The target is P53 and DNA damage-regulated protein 1, from Spirurina.

Target sequence: MNDGKSDSELLEASTSKVVDRLRDYEELGQSVIMGKQAIVELDERRQKCREAARHLRNKAKTQGEQSWVCLGKTTFIKLPTNQSLSLIEEDIQVINSTIDSARDELKKRVDELKEMEGSKDLQSLGFKLRPIC

Starting minibinder: SIEEELEEFISKLEAPGFPDAFELQVTIRRMRKVMEIVENSGDELSEEEKRAIVEAILKLLEKELKEQPNAEGHLEKVAELQEELANQ

Folding the sequences together gives this model.
């Protein structure tokens, strides 16, 4: 019947669990904010890729047999222009897929935040949790 | 061949769980596609052009992997391939 724990020890354990839940809630909220920003950055990168592809298509029509292609920020290699265009077009498809995956993950995180906002542990302390939007 | 070994190594870097930054994931994918172009190029790329591309990819891998945690084994492989390239 009595497991040997005092009421004070049980209260401290319950309070520690609520503090851990608040920390998890704040971390998840920051993750949602970062996820939204990541999608914005992906969209901006996709637009730059589209502009680069347009430039390479025009170059292929008029002269340039070879084009410089950036790997990362500082490394450039020279490839036939049609192969350079193929690389950029593949990057756009990868970014499209990445944005779709990021949006799905963001939705899951937002749903999880909403469930935490209804959590009895946090509500019992009187916290009024607001959606991160 | 060094080209085949490098492409296989890059493919392993694409495996789930290794790159934690989107920019590095994109760079590694582009490296793999470039190596496919090199392997399938036939005479479109000279041997000197192929060598320059492989050398540039290895140097970029070295730079990027130095910034990654737990990448010592990967850096050893890069150094192996760089030495192999120098001996051709």
């Amino acid at each position: 019947m009595n497991d040997g724990k005092s009421d004070s020890e049980l209260l401290e354990a319950s309070t520690s669990k609520v503090v851990d839940r608040l920390r998890d809630y704040e971390e998840l909220g920051q993750s949602v904010i970062m996820g939204k920003q990541a999608i914005v950055e992906l969209d901006e990168r996709r637009q730059k890729c589209r502009e680069a592809a347009r430039h390479l298509r025009n170059k292929a029509k008029t002269q340039g047999e070879q084009s410089w292609v950036c790997l990362g920020k500082t490394t450039f290699i020279k490839l036939p222009t049609n192969q350079s265009l193929s690389l950029i077009e593949e990057d756009i498809q990868v970014i499209n897929s990445t944005i779709d995956s990021a949006r799905d993950e963001l939705k899951k995180r937002v749903d999880e935040l909403k469930e935490m906002e209804g959590s009895k542990d946090l509500q019992s302390l009187g916290f009024k949790l607001r959606p991160i939007c | 061949s060094i080209e085949e070994e490098l492409e296989e190594f890059i493919s392993k870097l694409e495996a789930p769980g290794f790159p934690d930054a989107f920019e590095l994931q994109v760079t590694i994918r582009r490296m793999r596609k470039v190596m496919e172009i090199v392997e399938n190029s036939g005479d479109e790329l000279s041997e000197e052009e192929k060598r320059a591309i492989v050398e540039a990819i290895l140097k970029l891998l070295e730079k990027e992997l130095k910034e990654q945690p737990n990448a010592e084994g990967h850096l050893e492989k890069v150094a192996e391939l760089q030495e192999e390239l120098a001996n051709q």

All structures and binding effects here are computed, not measured, and may be mistaken.

Q: The binder's Phe22 rests against the target's Leu42 and Thr98. What happens on changing phenylalanine 22 to isoleucine?

A: The predicted effect is neutral, so the starting sequence remains the working design. Ile22 keeps Leu42 and trades Thr98 for the target's Ala38, while the binder's Val26 picks up Thr98. That reshuffling may offset the loss of the ring.

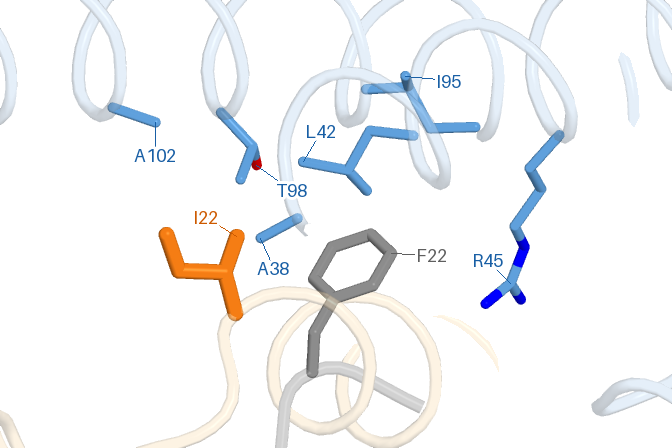
Phenylalanine 22 (gray) to isoleucine (orange), with target residues in blue, including Ala38, Leu42 and Thr98. In every panel, a dashed line is a polar contact in that particular model; the description keeps to bonds found in a majority of the models.

Q: What about threonine 27 to isoleucine, where the binder's second helix grazes the target's Gly72?

A: This is predicted to be harmless, but brings no gain and is not kept. Ile27 sits more snugly against Gly72, though a glycine probably offers little surface to bury.

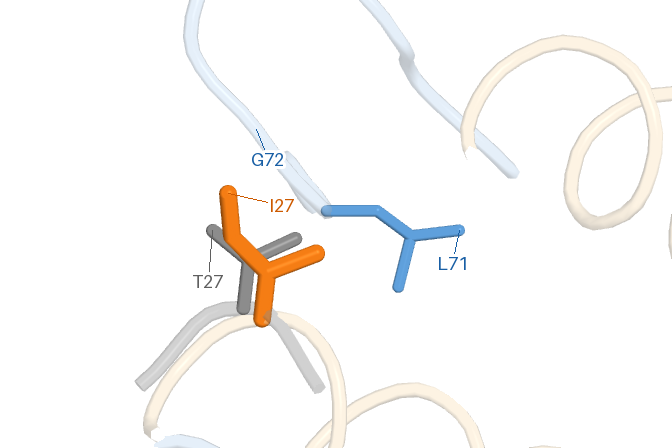
Threonine 27 to isoleucine, beside the target's Leu71 and Gly72.

Q: Ala15 lies in a binder loop, with no lasting target contact. Does changing alanine 15 to glutamate matter?

A: The mutant is about level by the score, and the working design stays. Glu15 finds no partner on the target either, so its charge presumably faces water.

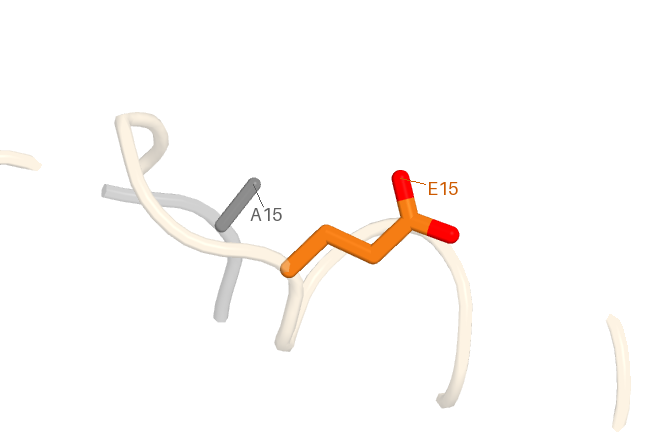
Alanine 15 to glutamate, with no target residue close enough to draw.

Q: Arg30, in the binder's second helix, forms a salt bridge with the target's Asp91, hydrogen bonds to its Cys70 backbone and touches its Leu71. How does arginine 30 to isoleucine fare?

A: The predicted effect is strongly positive, and this becomes the working design. Ile30 lies against Leu87, Glu90, Asp91 and Val94 on a target helix. The binder shifts, bringing its Phe18 onto the target's Gly35, Ala102 and Glu105. A compact hydrophobic side chain seems to allow a better overall fit, worth more than the salt bridge.

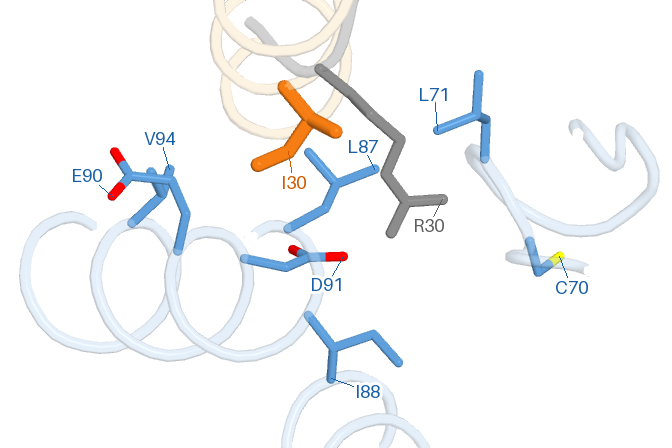
Arginine 30 to isoleucine, among target residues including Cys70, Leu87, Asp91 and Val94.

Q: Gly73, in the binder's fourth helix, makes no stable contact with the target. What comes of glycine 73 to aspartate?

A: It is predicted to be harmful and is dropped. Asp73 does not engage the target, yet the binder's Phe18 loses the target's Ala102. The contacts do not explain this indirect effect.

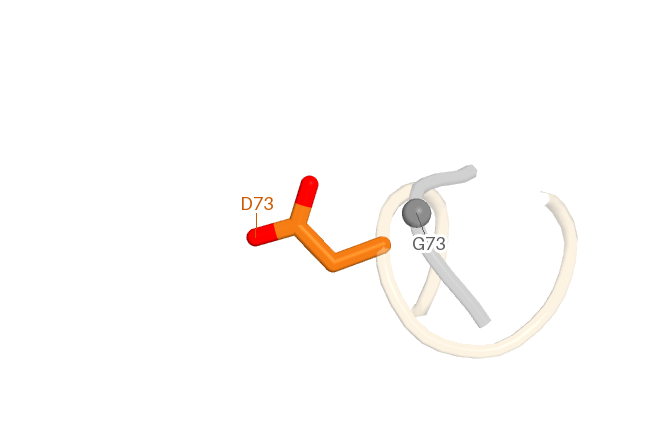
Glycine 73 to aspartate, with no target residue near enough to show.

Q: The binder's Phe22 now touches the target's Ala38, Leu42, Thr98 and Ala102, and its Val34 meets the target's Ile77 and Leu87. What if phenylalanine 22 to isoleucine is paired with valine 34 to phenylalanine?

A: The pair is far inferior by the score and is discarded. The binder can no longer be placed reliably on the target. Crowding by Phe34 is a reasonable suspect, since Ile22 was tolerated earlier, but that was before the binder shifted.

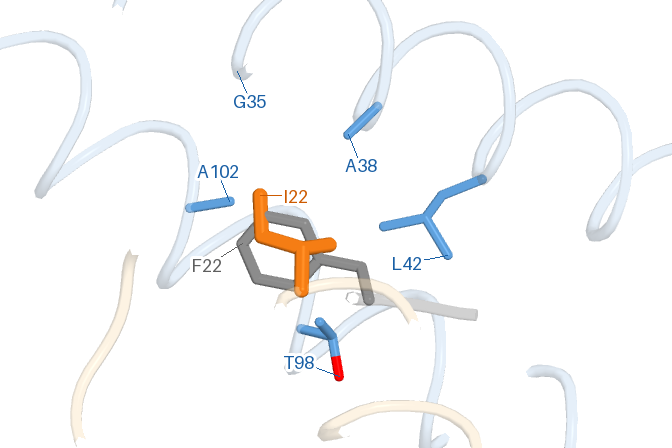
Phenylalanine 22 to isoleucine, near the target's Ala38, Leu42, Thr98 and Ala102.

Q: With the binder's Phe22 in that same patch and its Arg29 against the target's Val94, what do phenylalanine 22 to methionine and arginine 29 to histidine do together?

A: They are predicted to be very helpful, and both enter the working design. Met22 keeps the ring's target partners, while His29 retains Val94 and adds a hydrogen bond to the target's Glu90. The binder's Asp20 also reaches the target's Met34. Flexible methionine may fit better between the target's helices, or the new hydrogen bond may matter more. This mutant cannot separate the two.

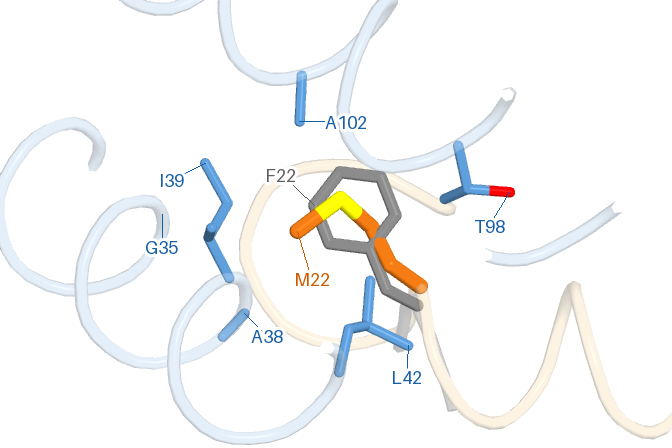
Phenylalanine 22 to methionine, with target residues including Ala38, Leu42, Thr98 and Ala102.

Q: The binder's His29 contacts the target's Glu90 and Val94, while its Lys63 only brushes the target's Thr74. How do histidine 29 to isoleucine and lysine 63 to glutamine compare?

A: Their predicted effect is strongly negative, so neither is kept. Ile29 still touches Val94, but its side chain cannot hydrogen bond to Glu90, and Gln63 has no regular partner. Losing Glu90 looks the likelier cause, although the lysine's charge could also contribute.

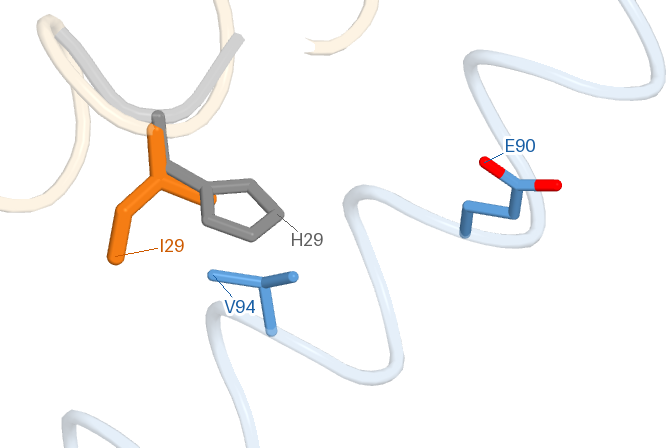
Histidine 29 to isoleucine, facing the target's Glu90 and Val94.

Q: The binder's Met22 spans the target's Ala38, Leu42, Thr98 and Ala102, and its Ile30 meets the target's Leu87, Glu90 and Asp91. What follows from methionine 22 to proline plus isoleucine 30 to arginine?

A: By the score this mutant is far inferior, and the working design stands. Pro22 loses Thr98 and Ala102. Arg30 recovers its salt bridge to Asp91 but sits near the target's positively charged Arg45, and the binder's Phe18 loses much of its seat. Proline's short reach and charge repulsion could both be involved.

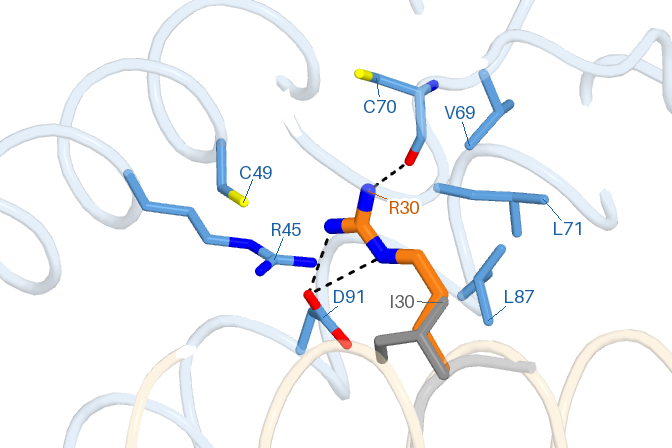
Isoleucine 30 to arginine, among target residues including Arg45, Cys70, Leu71 and Asp91.

Q: Glu44, in a binder loop, leans on the target's Pro80. What is the effect of glutamate 44 to alanine?

A: The replacement is predicted to be harmless, with no advantage, and is not adopted. Ala44 lets go of Pro80, which suggests that this contact contributes little.

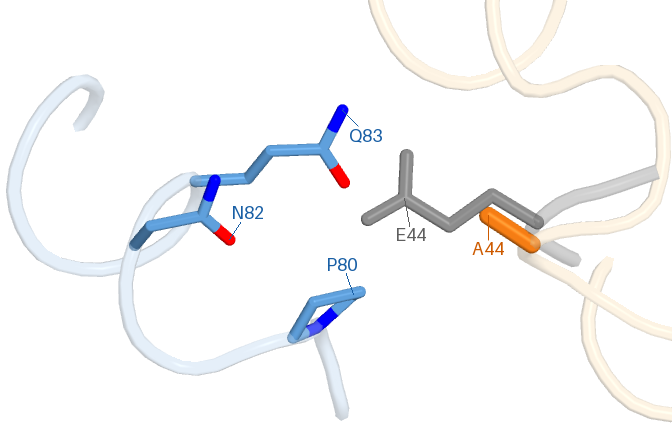
Glutamate 44 to alanine, near the target's Pro80, Asn82 and Gln83.

Q: Ala56, in the binder's third helix, skims Thr75, Phe76 and Ile77 on a target strand. How does alanine 56 to lysine turn out?

A: There is little predicted change, so alanine stays. Lys56 lies along Thr75 and Ile77 and hydrogen bonds to the Phe76 backbone. The cost of pinning down a flexible, charged side chain may cancel what these contacts add.

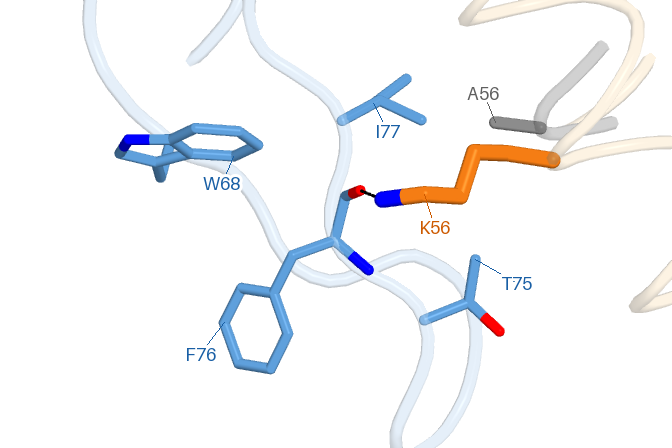
Alanine 56 to lysine, beside the target's Trp68, Thr75, Phe76 and Ile77.

Q: The binder's loop residue Pro19 touches the target's Ser31 and Met34, and its helical Val26 sits on the target's Val94, Ile95 and Thr98. What about proline 19 to isoleucine with valine 26 to phenylalanine?

A: The combination is predicted to be very harmful and is set aside. Phe26 adds the target's Leu42 and Arg45, but Ile19 comes away from the target, and the binder's Phe18 loses the target's Gly35, Ala102 and Glu105. The bulky ring may wedge the surfaces apart, or the loop may need proline's stiffness.

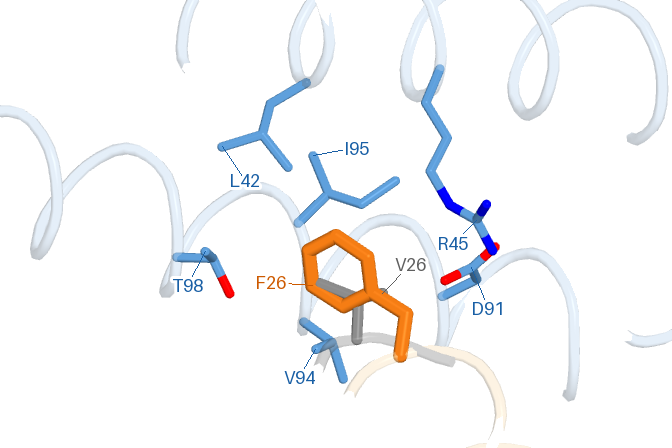
Valine 26 to phenylalanine, with the target's Leu42, Arg45, Val94, Ile95 and Thr98.

Q: The binder's Asp20 touches the target's Met34. What results from aspartate 20 to glutamate, along with valine 26 to leucine opposite the target's Val94, Ile95 and Thr98?

A: The predicted effect is large and negative, leaving the working design unchanged. Glu20 swaps Met34 for a salt bridge with the target's Arg109, and Leu26 swaps Thr98 for the target's Arg45. The binder's Phe18 and Pro19 both shed contacts, so either longer side chain may be displacing the loop.

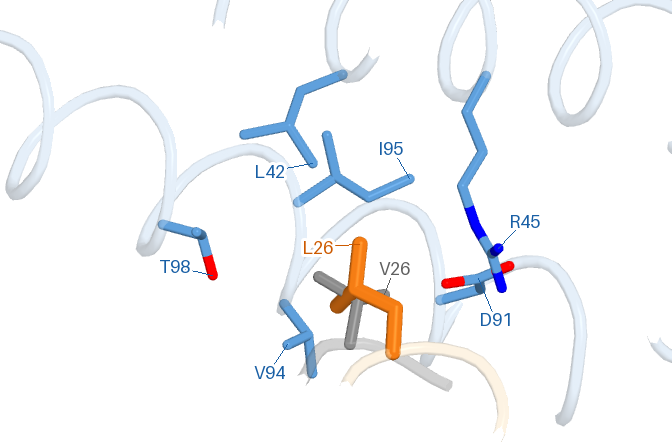
Valine 26 to leucine, among target residues including Arg45, Val94, Ile95 and Thr98.

Q: Ile53, in the binder's third helix, presses on the target's strand residue Ile77. What does isoleucine 53 to leucine do?

A: It is far inferior by the score, and isoleucine stays. Leu53 touches the target's Leu79 as well as Ile77, but the binder loses contacts with the target's Met34, Pro80 and Gln83. These side chains are the same size, so the position of the branch probably alters how the binder sits.

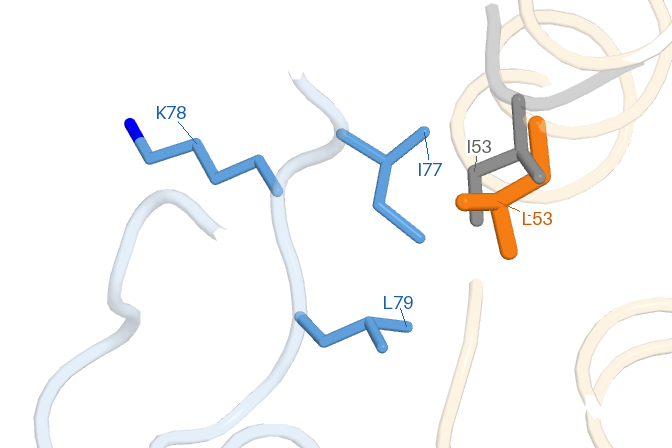
Isoleucine 53 to leucine, against the target's Ile77, Lys78 and Leu79.

Q: The binder's Phe18 nestles among the target's Gly35, Ala102, Glu105, Leu106 and Arg109, and its His29 hydrogen bonds to the target's Glu90. How do phenylalanine 18 to glutamate and histidine 29 to valine fare?

A: Together they are predicted to be very harmful, and both are dropped. No dependable arrangement of the complex emerges. Glutamate would put a negative charge near Glu105 in place of a well-packed ring, and valine cannot make histidine's hydrogen bond, so either could be responsible.

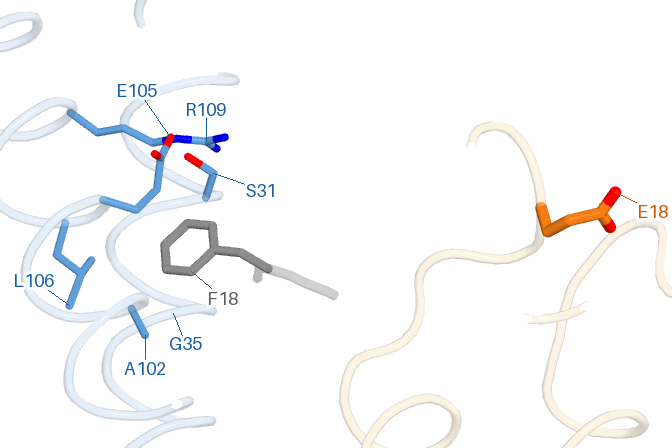
Phenylalanine 18 to glutamate, overlaid on the working design's pose near the target's Gly35, Ala102, Glu105, Leu106 and Arg109.

Q: The binder's Ile30 lies against the target's Leu87, Glu90 and Asp91. What happens with isoleucine 30 to arginine alone?

A: The predicted effect is strongly negative, and Ile30 is retained. Arg30 again bonds to the target's Asp91 and Cys70 backbone while approaching its Arg45, and the binder's Val26 slips off the target's Val94 and Thr98. Repulsion and a poorer fit apparently outweigh the polar bonds, even without a proline at binder position 22.

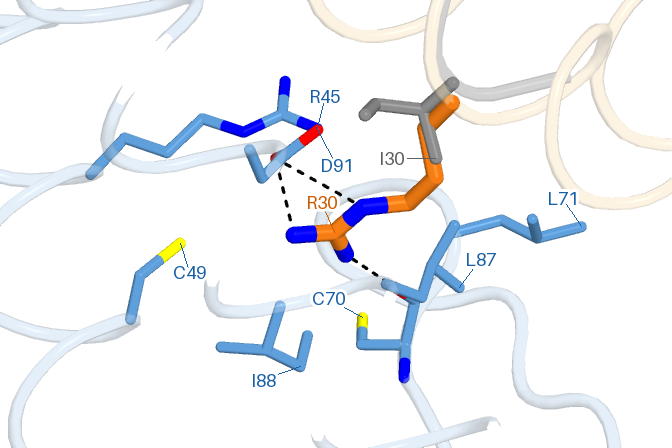
Isoleucine 30 to arginine, with target residues including Arg45, Cys70, Leu87 and Asp91.

Q: What comes of valine 26 to threonine, where the binder meets the target's Val94, Ile95 and Thr98?

A: This replacement is predicted to be very harmful and is not carried forward. Thr26 holds only Val94, and binder residues 18 to 20 each lose a contact. Threonine has nearly valine's shape, with a hydroxyl in place of a methyl, so the likely problem is a polar group in a largely hydrophobic spot.

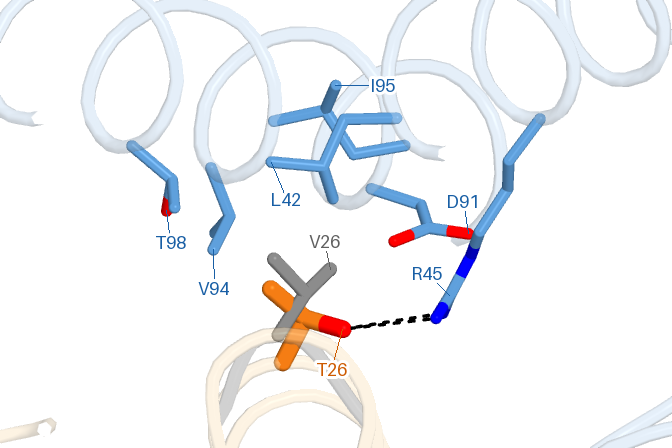
Valine 26 to threonine, near target residues including Val94, Ile95 and Thr98.

Q: The binder's Pro19 meets the target's Ser31 and Met34, and its Met22 meets the target's Ala38, Leu42, Thr98 and Ala102. What if proline 19 to isoleucine accompanies methionine 22 to phenylalanine?

A: The mutant is far inferior by the score and is not kept. Ile19 moves to the target's Gly35 and Arg109, Phe22 loses Ala38 and Leu42, and the binder's Phe18 is partly dislodged. Both mutants containing Ile19 cost Phe18 the same contacts, hinting that proline shapes the loop, though neither tests it alone.

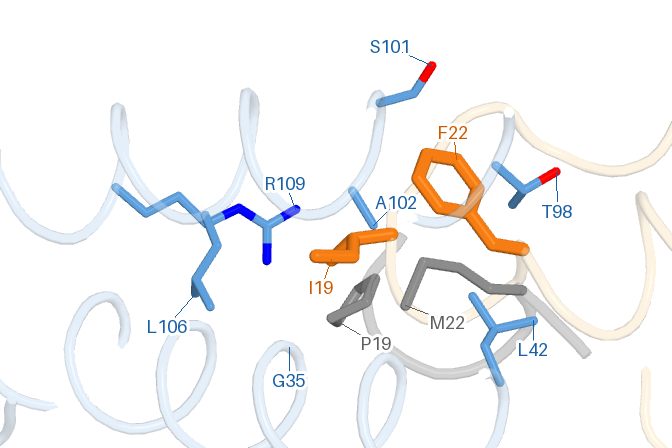
Methionine 22 to phenylalanine and proline 19 to isoleucine, with target residues including Gly35, Thr98, Ala102 and Arg109.

The best design overall combines phenylalanine 22 to methionine, arginine 29 to histidine and arginine 30 to isoleucine. It is far superior to the start by the score, and its interface is predicted with confidence.

Final sequence: SIEEELEEFISKLEAPGFPDAMELQVTIHIMRKVMEIVENSGDELSEEEKRAIVEAILKLLEKELKEQPNAEGHLEKVAELQEELANQ

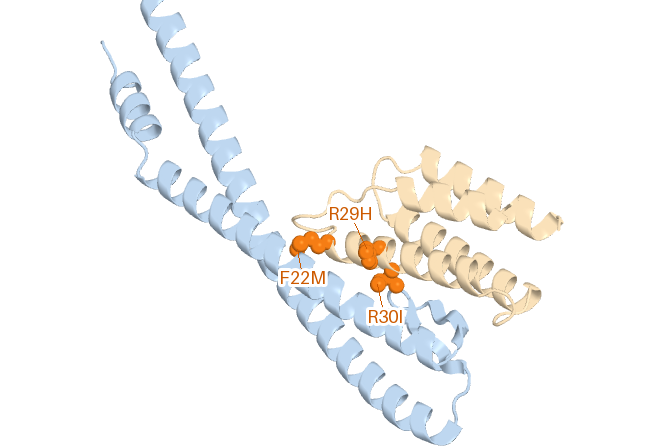
The whole final complex, with the target pale blue, the binder pale orange and the side chains that differ from the start as orange spheres.

For this target, the predictions favor compact hydrophobic side chains along the binder's second helix, facing the target helix from Leu87 to Thr98. The clearest evidence is for the binder's Ile30 over arginine and Val26 over threonine. Larger residues at 26 also fare poorly, though only tested alongside other replacements. On the binder's third helix, Ile53 is strongly preferred to leucine against the target's Ile77.

With less certainty, because the evidence comes from paired replacements, the predictions favor a binder with flexible, nonpolar Met22, a His29 that hydrogen bonds to the target's Glu90, and a loop carrying aromatic Phe18 beside rigid Pro19. The replacements tried at binder positions 15, 27, 44 and 56 make little difference.

The binder features to avoid are a long positive side chain at 30, a polar one at 26, aspartate at 73 and probably a bulky ring at 34. An extra salt bridge or local contact is no guarantee of better predicted binding, especially when the binder's loop at 18 to 20 loses its hold in exchange.